# Designing an antibody Fv against a thioredoxin family protein

The target is a thioredoxin family protein from Bacteroidota.

Target sequence: MGDKTEPLLLLDFQATWCEPCKWSEPVMEQVLRHFGDRIVLEKIDIDKFPERAREFHVLSVPTFVLLRDGKEIWRYRGFDSAPAMIRMMEPLLSV

Starting Fv, numbered sequentially along each chain: VH: QVQLVQSGAELKKPGASVKLSCKASGYTFTDYGISWVKQATGQGLEWIGEILLYIDETYYNEKFKGRATLTADKSTSTAYMELRSLRSEDSAVYFCARSGVPGVPDIWGTGTTVTVSS VL: DIQMTQSPSSLSASVGDRVTITCKASDHIYEYLAWYQQKPGQAPRLLISGADTLQTGVPSRFSGSGTGKDYTLTISSLQPEDFATYYCQQNFKRPLTFGGGTKVEIK

Folding the sequences together gives this model.
Amino acid sequence: MGDKTEPLLLLDFQATWCEPCKWSEPVMEQVLRHFGDRIVLEKIDIDKFPERAREFHVLSVPTFVLLRDGKEIWRYRGFDSAPAMIRMMEPLLSV
Amino acid sequence: QVQLVQSGAELKKPGASVKLSCKASGYTFTDYGISWVKQATGQGLEWIGEILLYIDETYYNEKFKGRATLTADKSTSTAYMELRSLRSEDSAVYFCARSGVPGVPDIWGTGTTVTVSS
Amino acid sequence: DIQMTQSPSSLSASVGDRVTITCKASDHIYEYLAWYQQKPGQAPRLLISGADTLQTGVPSRFSGSGTGKDYTLTISSLQPEDFATYYCQQNFKRPLTFGGGTKVEIK
Repeated sequence: MGDKTEPLLLLDFQATWCEPCKWSEPVMEQVLRHFGDRIVLEKIDIDKFPERAREFHVLSVPTFVLLRDGKEIWRYRGFDSAPAMIRMMEPLLSV
Repeated sequence: QVQLVQSGAELKKPGASVKLSCKASGYTFTDYGISWVKQATGQGLEWIGEILLYIDETYYNEKFKGRATLTADKSTSTAYMELRSLRSEDSAVYFCARSGVPGVPDIWGTGTTVTVSS
Repeated sequence: DIQMTQSPSSLSASVGDRVTITCKASDHIYEYLAWYQQKPGQAPRLLISGADTLQTGVPSRFSGSGTGKDYTLTISSLQPEDFATYYCQQNFKRPLTFGGGTKVEIK
């Protein structure tokens, strides 16, 4: 009988006018492939869901927020290369 | 020690073409992009374009589209820029630079001087 | 295209001075702004990305700030090695564009 760990939720706050949000998509696809089923991504449009952006105090897009059991454990404003994003996130997913 | 080693200086006549090389080492070439930037003598910096090796996508400044071609050889970790139909105003130093985030060159090569004269 | 206007185009300063360079975008760039240092005969060096994020190995006397269209590079106490030309650059929209540069010279 193997243990099953519930995936962490990665929030991706974005907007339709945000060119860098579009540029981040292929980078984040690589990140998601690396982590597999350990992460689930949820995209949030800050113009459609401003109360969610306010709840997390999102000041710019894209902003990524990693949740464990509904609690924020990490965030990143903007994005970086896939290796850099993975390097930052790997220790968080080992706990 | 991330390094970008650029090819040597070029002397060309108007109407010719030039193909510049940029050999990368010290990192995983296909995880990043390569940008190309022009600097004429005593002038500012002008973005030519970038090739994103992790998605095989290439983007050009419209000013250079139709004359510039960006390519790469993943097996040799080498990026190339070809510039056709050279004119005197193409005389410049041409830099390659690595970028993890599109449009943010972080590690730069030392540049290749191209001189176009009749 | 987003135009980047840098000022001043040049300045003279002494070692130890506080130096401020400004960069104005023709449209909002949402902190997608980088600063570079370039010495004669050398490639540019990335100092700051994301308007305020200091790159590894860059001295803490360099700082960036700004929002919207208006951005600032500050050198808190100018050192001899800081005499160079500085460029801002936006990466919010293609084509990627640079400011015209600010040459910092010894007084």

All structures and binding outcomes here are computed predictions, with no measurements behind them.

## VH Y54W, VL Y30V and VL E31Q

Combining Y to W at VH position 54, Y to V at VL position 30 and E to Q at VL position 31 appears to impair predicted binding severely. In CDR-H2, W54 keeps the packing on target V27 and adds hydrogen bonds to target Q30 and the P26 backbone. In CDR-L1, V30 still meets target W17, while position 31 shifts its faint contact from target S60 to R77. These contacts do not explain the loss. The starting design remains the parent, the best design so far.

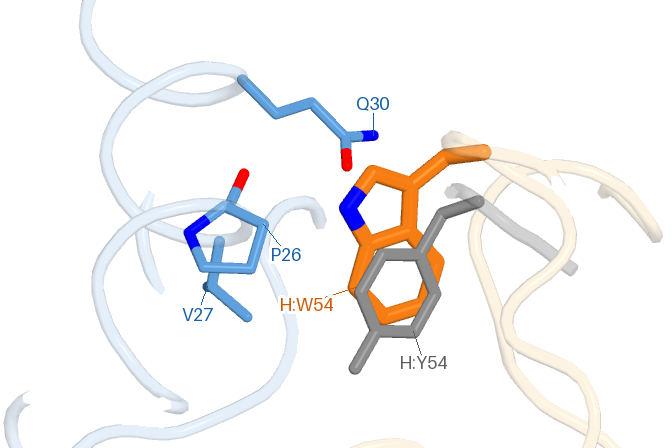
Y to W at VH position 54 beside target P26, V27 and Q30, with the old side chain gray, the new one orange and target residues blue. Each close-up shows one of several predicted models, with close polar atoms joined by dashes; the text goes by what most predictions agree on, which may be fewer bonds.

## VH Y32I, VH I55Q and VL F92Y

Outcome of Y to I at VH position 32, I to Q at VH position 55 and F to Y at VL position 92: a less stable modelled complex. VH Q55 and VL Y92 add hydrogen bonds to the backbones of target P26 and W17, respectively, and VH position 32 moves from target S81 to P83. However, VH Y54 leaves target V27, and VH V101 leaves target F79 and D80. The new polar contacts may not repay that lost packing. The parent stays.

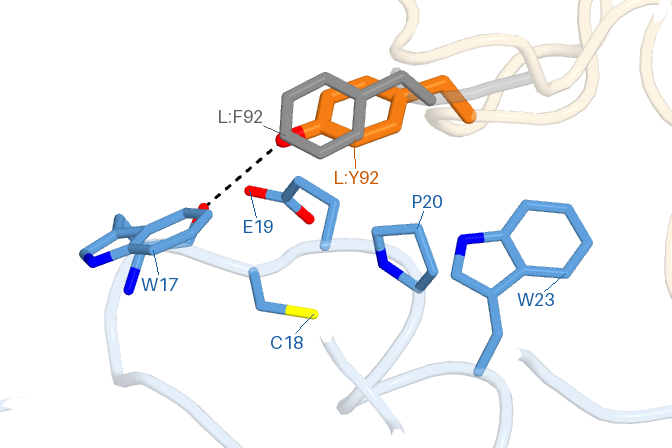
F to Y at VL position 92, with target W17, E19 and P20.

## VH V101L, VL K93V and VL R94Y

Introducing V to L at VH position 101, K to V at VL position 93 and R to Y at VL position 94 sharply lowers predicted affinity. In the parent, V101 in CDR-H3 lies against target F79 and D80, while R94 in CDR-L3 rests on target W23, which K93 grazes. The mutant cannot be placed reliably on the target, so the cause is unresolved and the parent stays.

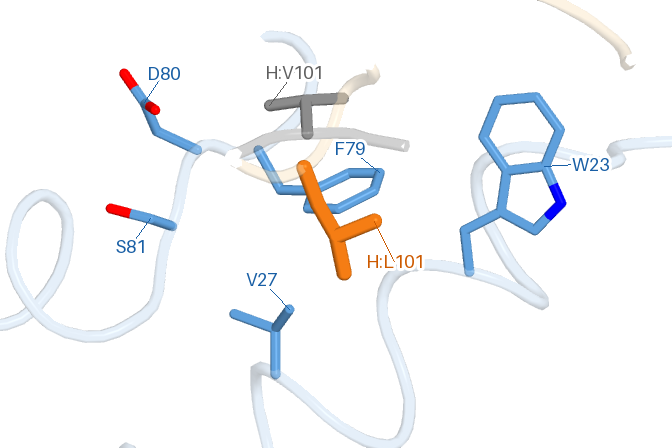
V to L at VH position 101, with target W23, F79 and D80.

## VL G50F

G to F at VL position 50 appears to improve predicted binding. The CDR-L2 glycine makes no lasting contact, whereas the ring lies against target R77 and G78, and VL T53 gains a hydrogen bond to that arginine. Having no side chain, G78 plausibly leaves room for a flat aromatic group. This mutant becomes the parent.

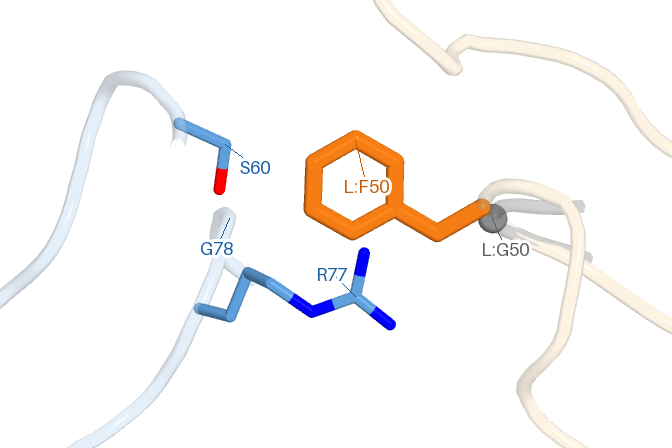
G to F at VL position 50, with target S60, R77 and G78.

## VH G100Y, VH P102V and VL F92W

Outcome of G to Y at VH position 100, P to V at VH position 102 and F to W at VL position 92: predicted destabilization of the complex. VH Y100 reaches target D80, and VL W92 spreads from target P20 onto W17 and C18. VH V102 keeps target F79 but loses W23. Giving up proline's rigidity and its tryptophan contact may outweigh the gains, though the replacements are not separated. None is kept.

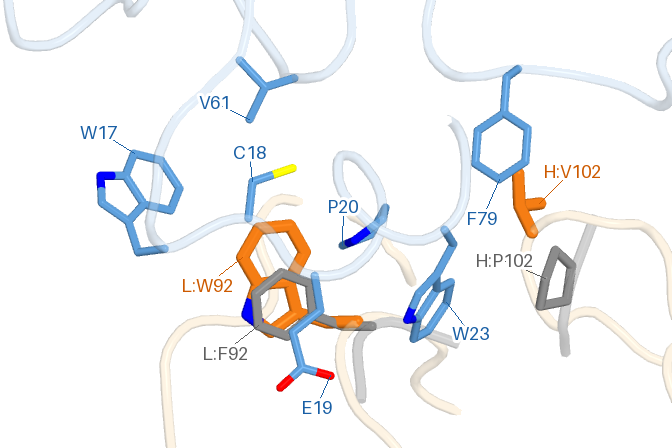
F to W at VL position 92 and P to V at VH position 102, with target W17, P20, W23 and F79.

## VH Y32W, VL Y30Q and VL N91Y

Introducing Y to W at VH position 32, Y to Q at VL position 30 and N to Y at VL position 91 lowers predicted affinity. The larger CDR-H1 ring loses target S81. VL Q30 still meets target W17, but without an aromatic face, and VL Y91, like the asparagine, only brushes target P20 and W23. Any of these could contribute, and the parent stays.

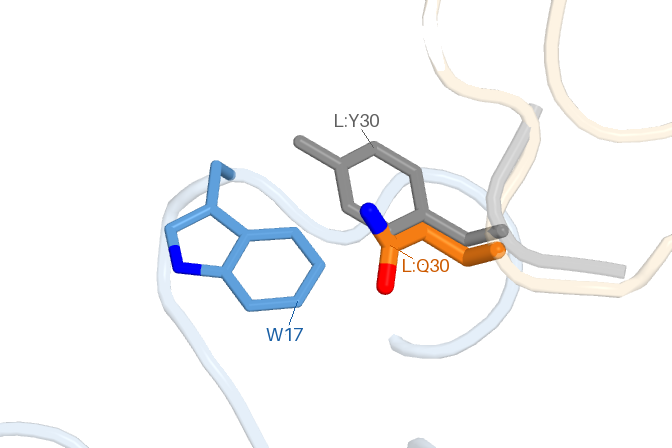
Y to Q at VL position 30, with target W17.

## VH I55Y, VL E31D and VL Y32F

Together, I to Y at VH position 55, E to D at VL position 31 and Y to F at VL position 32 appear to strengthen predicted binding. VH Y55 keeps target P26, and neighboring Y54 gains target Q30. VL D31 lightly contacts target S60 and R77. VL F32 gives up a hydrogen bond to the target V61 backbone but packs on C18 as well as P20. VL T53 loses its bond to target R77. Better nonpolar packing may explain the gain, and all three replacements enter the parent.

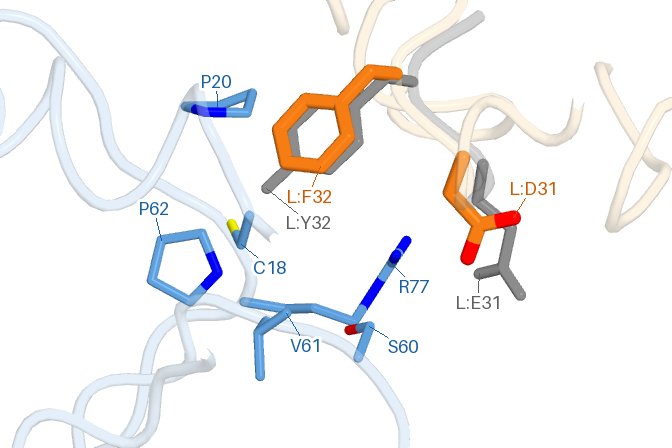
Y to F at VL position 32 and E to D at VL position 31, with target C18, P20, V61 and R77.

## VL D52S

Outcome of D to S at VL position 52: an essentially unchanged predicted stability. The salt bridge to target R77 becomes a hydrogen bond, and the VL F50 backbone also bonds to that arginine. These gains may offset the lost charge pairing. The parent keeps D52.

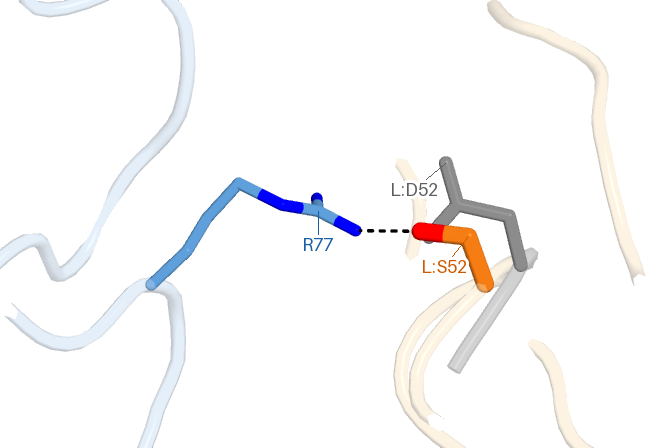
D to S at VL position 52, with target R77.

## VL F50G

Introducing F to G at VL position 50 greatly lowers predicted affinity. The reversion removes packing on target S60, R77 and G78, and VL F32 loses target C18. The ring thus seems both to cover the target and to help seat CDR-L1. F50 stays.

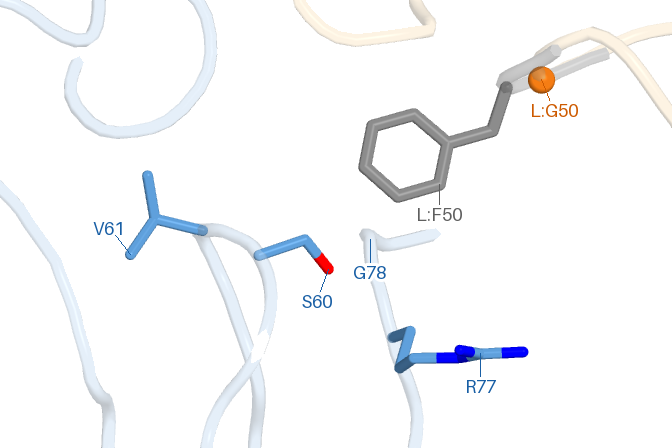
F to G at VL position 50, with target S60, R77 and G78.

## VL N91R

N to R at VL position 91 appears to impair predicted binding severely. The CDR-L3 asparagine only skims target P20 and W23, yet the mutant has no dependable bound arrangement. A long, charged side chain may be hard to accommodate beside this nonpolar patch. N91 stays.

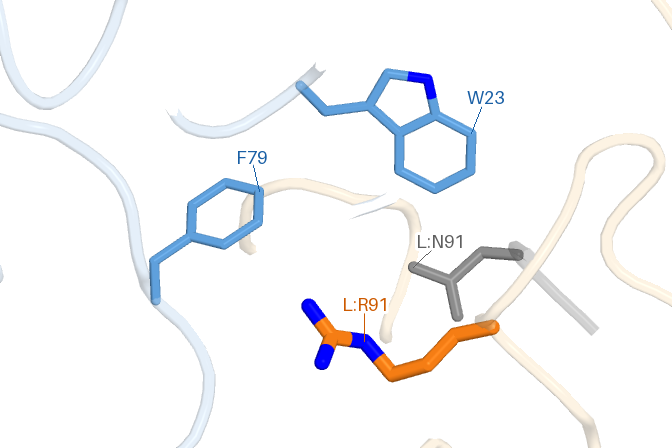
N to R at VL position 91, with target W23 and F79.

## VH L52A, VL Q55H and VL L96V

Outcome of L to A at VH position 52, Q to H at VL position 55 and L to V at VL position 96: little change in the modelled complex's stability. Neither VH position 52 nor VL position 55 holds a target contact before or after, and V96 loses only a marginal touch on target W23. That fits the neutral result, and the parent stays.

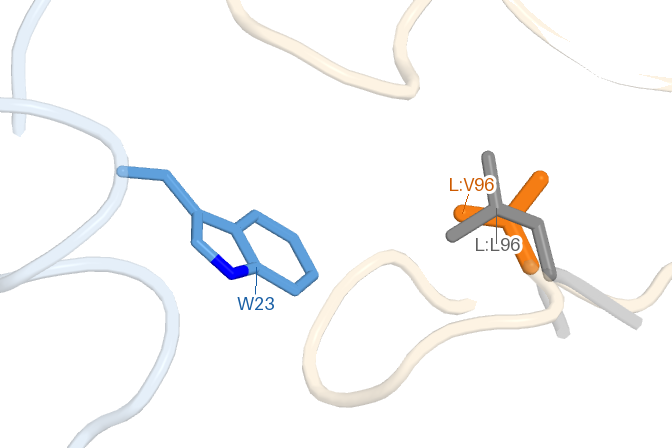
L to V at VL position 96, with target W23.

## VH Y55I, VH G100S and VL N91L

Introducing Y to I at VH position 55, G to S at VH position 100 and N to L at VL position 91 steeply lowers predicted affinity. VH I55 still packs on target P26, and the other two remain peripheral, VH S100 near target D80 and S81 and VL L91 near target P20 and W23. VH Y32 gains a hydrogen bond to target S81, but VH Y54 loses target Q30 and VL F32 loses target C18. The damage may therefore be indirect. The parent stays.

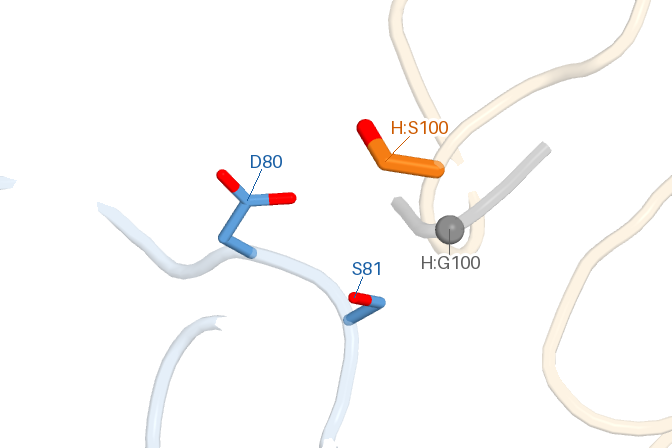
G to S at VH position 100, with target D80 and S81.

## VL R94P

R to P at VL position 94 appears to weaken predicted binding greatly. Proline still contacts target W23, now joined by VL L96, but VH Y54, VL F32 and VL F50 lose target V27, C18 and S60, respectively. Arginine can lay its charged end across a tryptophan ring, whereas proline cannot and may also distort CDR-L3. R94 stays.

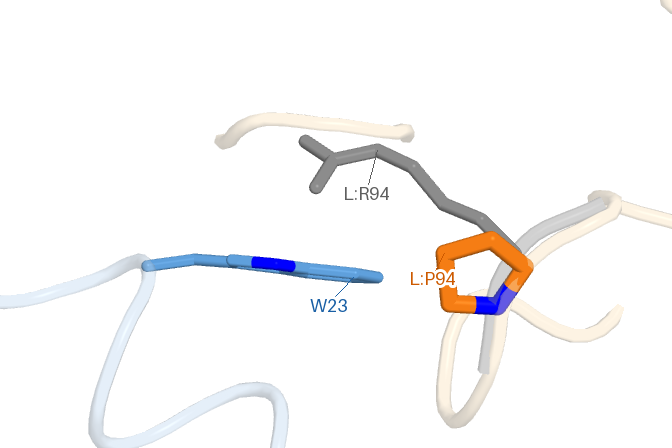
R to P at VL position 94, with target W23.

## VL F50H, VL D52T and VL R94P

Outcome of F to H at position 50, D to T at position 52 and R to P at position 94, all in VL: strong predicted destabilization. The replacements alter the ring on target R77 and G78, the salt bridge to R77 and the partner of target W23, and no trustworthy binding mode emerges. P94 is already costly alone, so the other two cannot be judged. The parent stays.

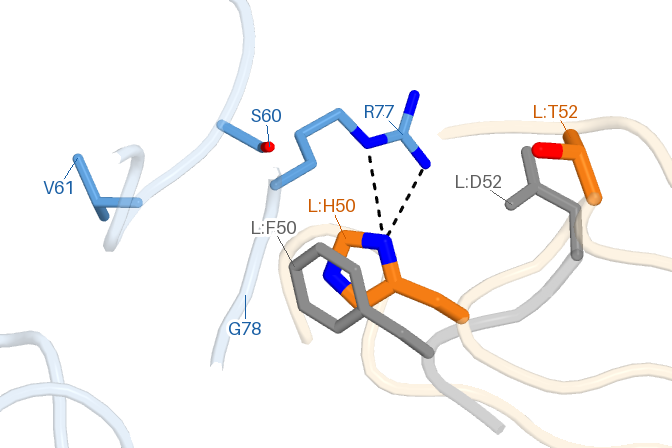
F to H at VL position 50 and D to T at VL position 52, with target S60, R77 and G78.

## VL Y30G

Introducing Y to G at VL position 30 lowers predicted affinity. The contact with target W17 disappears, and VL F32 shifts from target C18 to V61. Ring-to-ring packing probably matters here, consistent with the poorer mutants carrying V or Q at this position. Y30 stays.

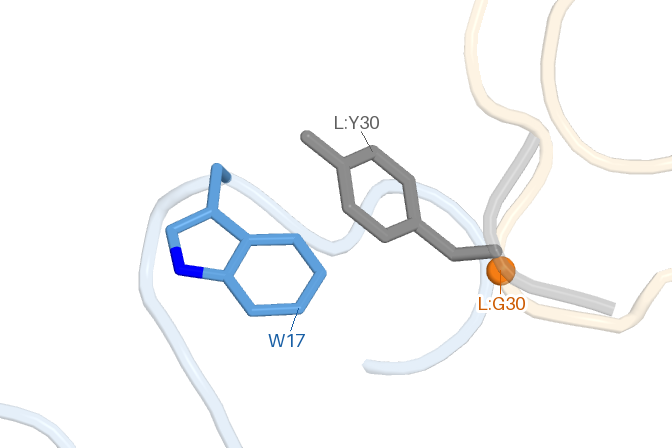
Y to G at VL position 30, with target W17.

## VH Y32D

Y to D at VH position 32 appears to impair predicted binding heavily. Tyrosine rests on target S81 and P83, while aspartate scarcely reaches S81. VH Y54 trades packing on target P26 and V27 for a hydrogen bond to R33, and VL F32 loses target C18. Since I and W here also occur in poorer mutants, tyrosine's particular shape may matter. Y32 stays.

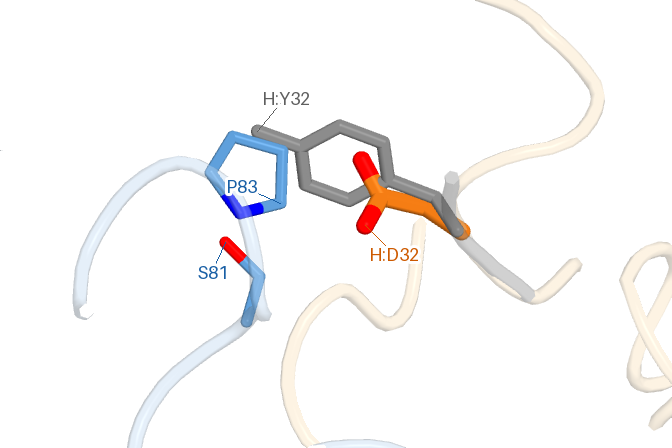
Y to D at VH position 32, with target S81 and P83.

## VL D52S, VL Q55H and VL L96V

Outcome of D to S at position 52, Q to H at position 55 and L to V at position 96, all in VL: a more stable predicted complex. Hydrogen bonds from S52 and the VL F50 backbone again replace the D52 salt bridge to target R77, while H55 and V96 make no lasting target contact. Each replacement appeared earlier in a neutral mutant, the latter two alongside VH A52, and the contacts do not explain why this combination gains. All three are kept.

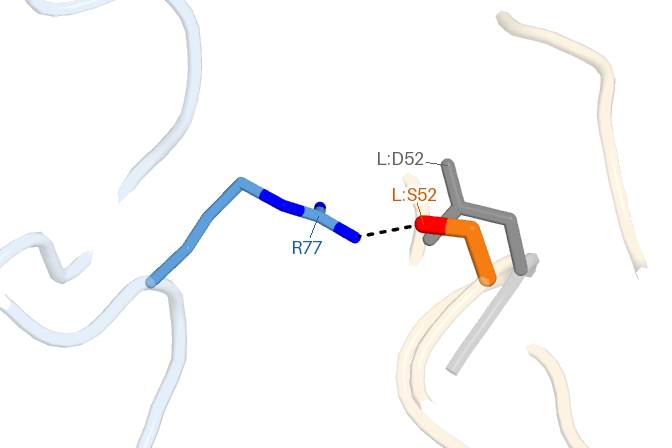
D to S at VL position 52, with target R77.

## The resulting Fv and what the target favors

This last mutant is the best overall, with a confidently modelled interface and far better predicted binding than the start. It carries VH Y55 and VL D31, F32, F50, S52, H55 and V96.

Final sequence: VH: QVQLVQSGAELKKPGASVKLSCKASGYTFTDYGISWVKQATGQGLEWIGEILLYYDETYYNEKFKGRATLTADKSTSTAYMELRSLRSEDSAVYFCARSGVPGVPDIWGTGTTVTVSS VL: DIQMTQSPSSLSASVGDRVTITCKASDHIYDFLAWYQQKPGQAPRLLISFASTLHTGVPSRFSGSGTGKDYTLTISSLQPEDFATYYCQQNFKRPVTFGGGTKVEIK

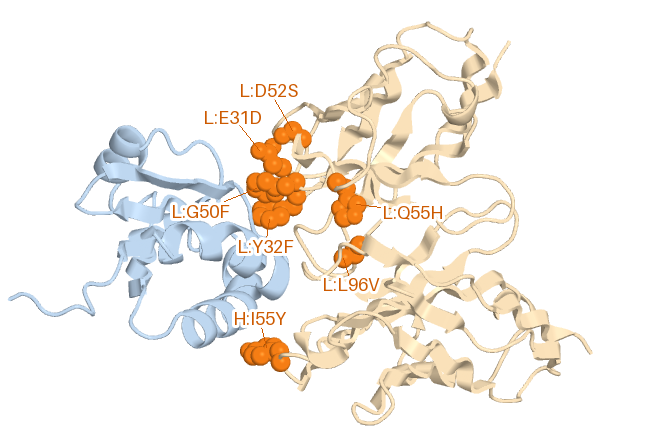
The whole final complex, with the target pale blue, the Fv pale orange and side chains that differ from the start as orange spheres.

The predictions favor aromatic packing across the target's loops and helices. The best-supported rings are VL F50 on target S60, R77 and G78, VL Y30 on target W17, and VH Y32 on target S81 and P83, since removing each alone is costly. VL R94 on target W23 is likewise favored over proline.

With less direct evidence, the models favor nonpolar rings around target P20, from VL F32 and F92, and tyrosines at VH 54 and 55 along the target helix bearing P26, V27 and Q30. Compact VH V101 and P102 cover target F79. Target R77 takes polar partners, here a salt bridge from VL D31 and hydrogen bonds from VL S52 and the F50 backbone.

The predictions disfavor stripping away the key rings, proline at VL 94 and arginine at VL 91. Enlarging VH G100 or VL N91 occurs only in poorer mutants, and extra hydrogen bonds seem a poor exchange for established packing.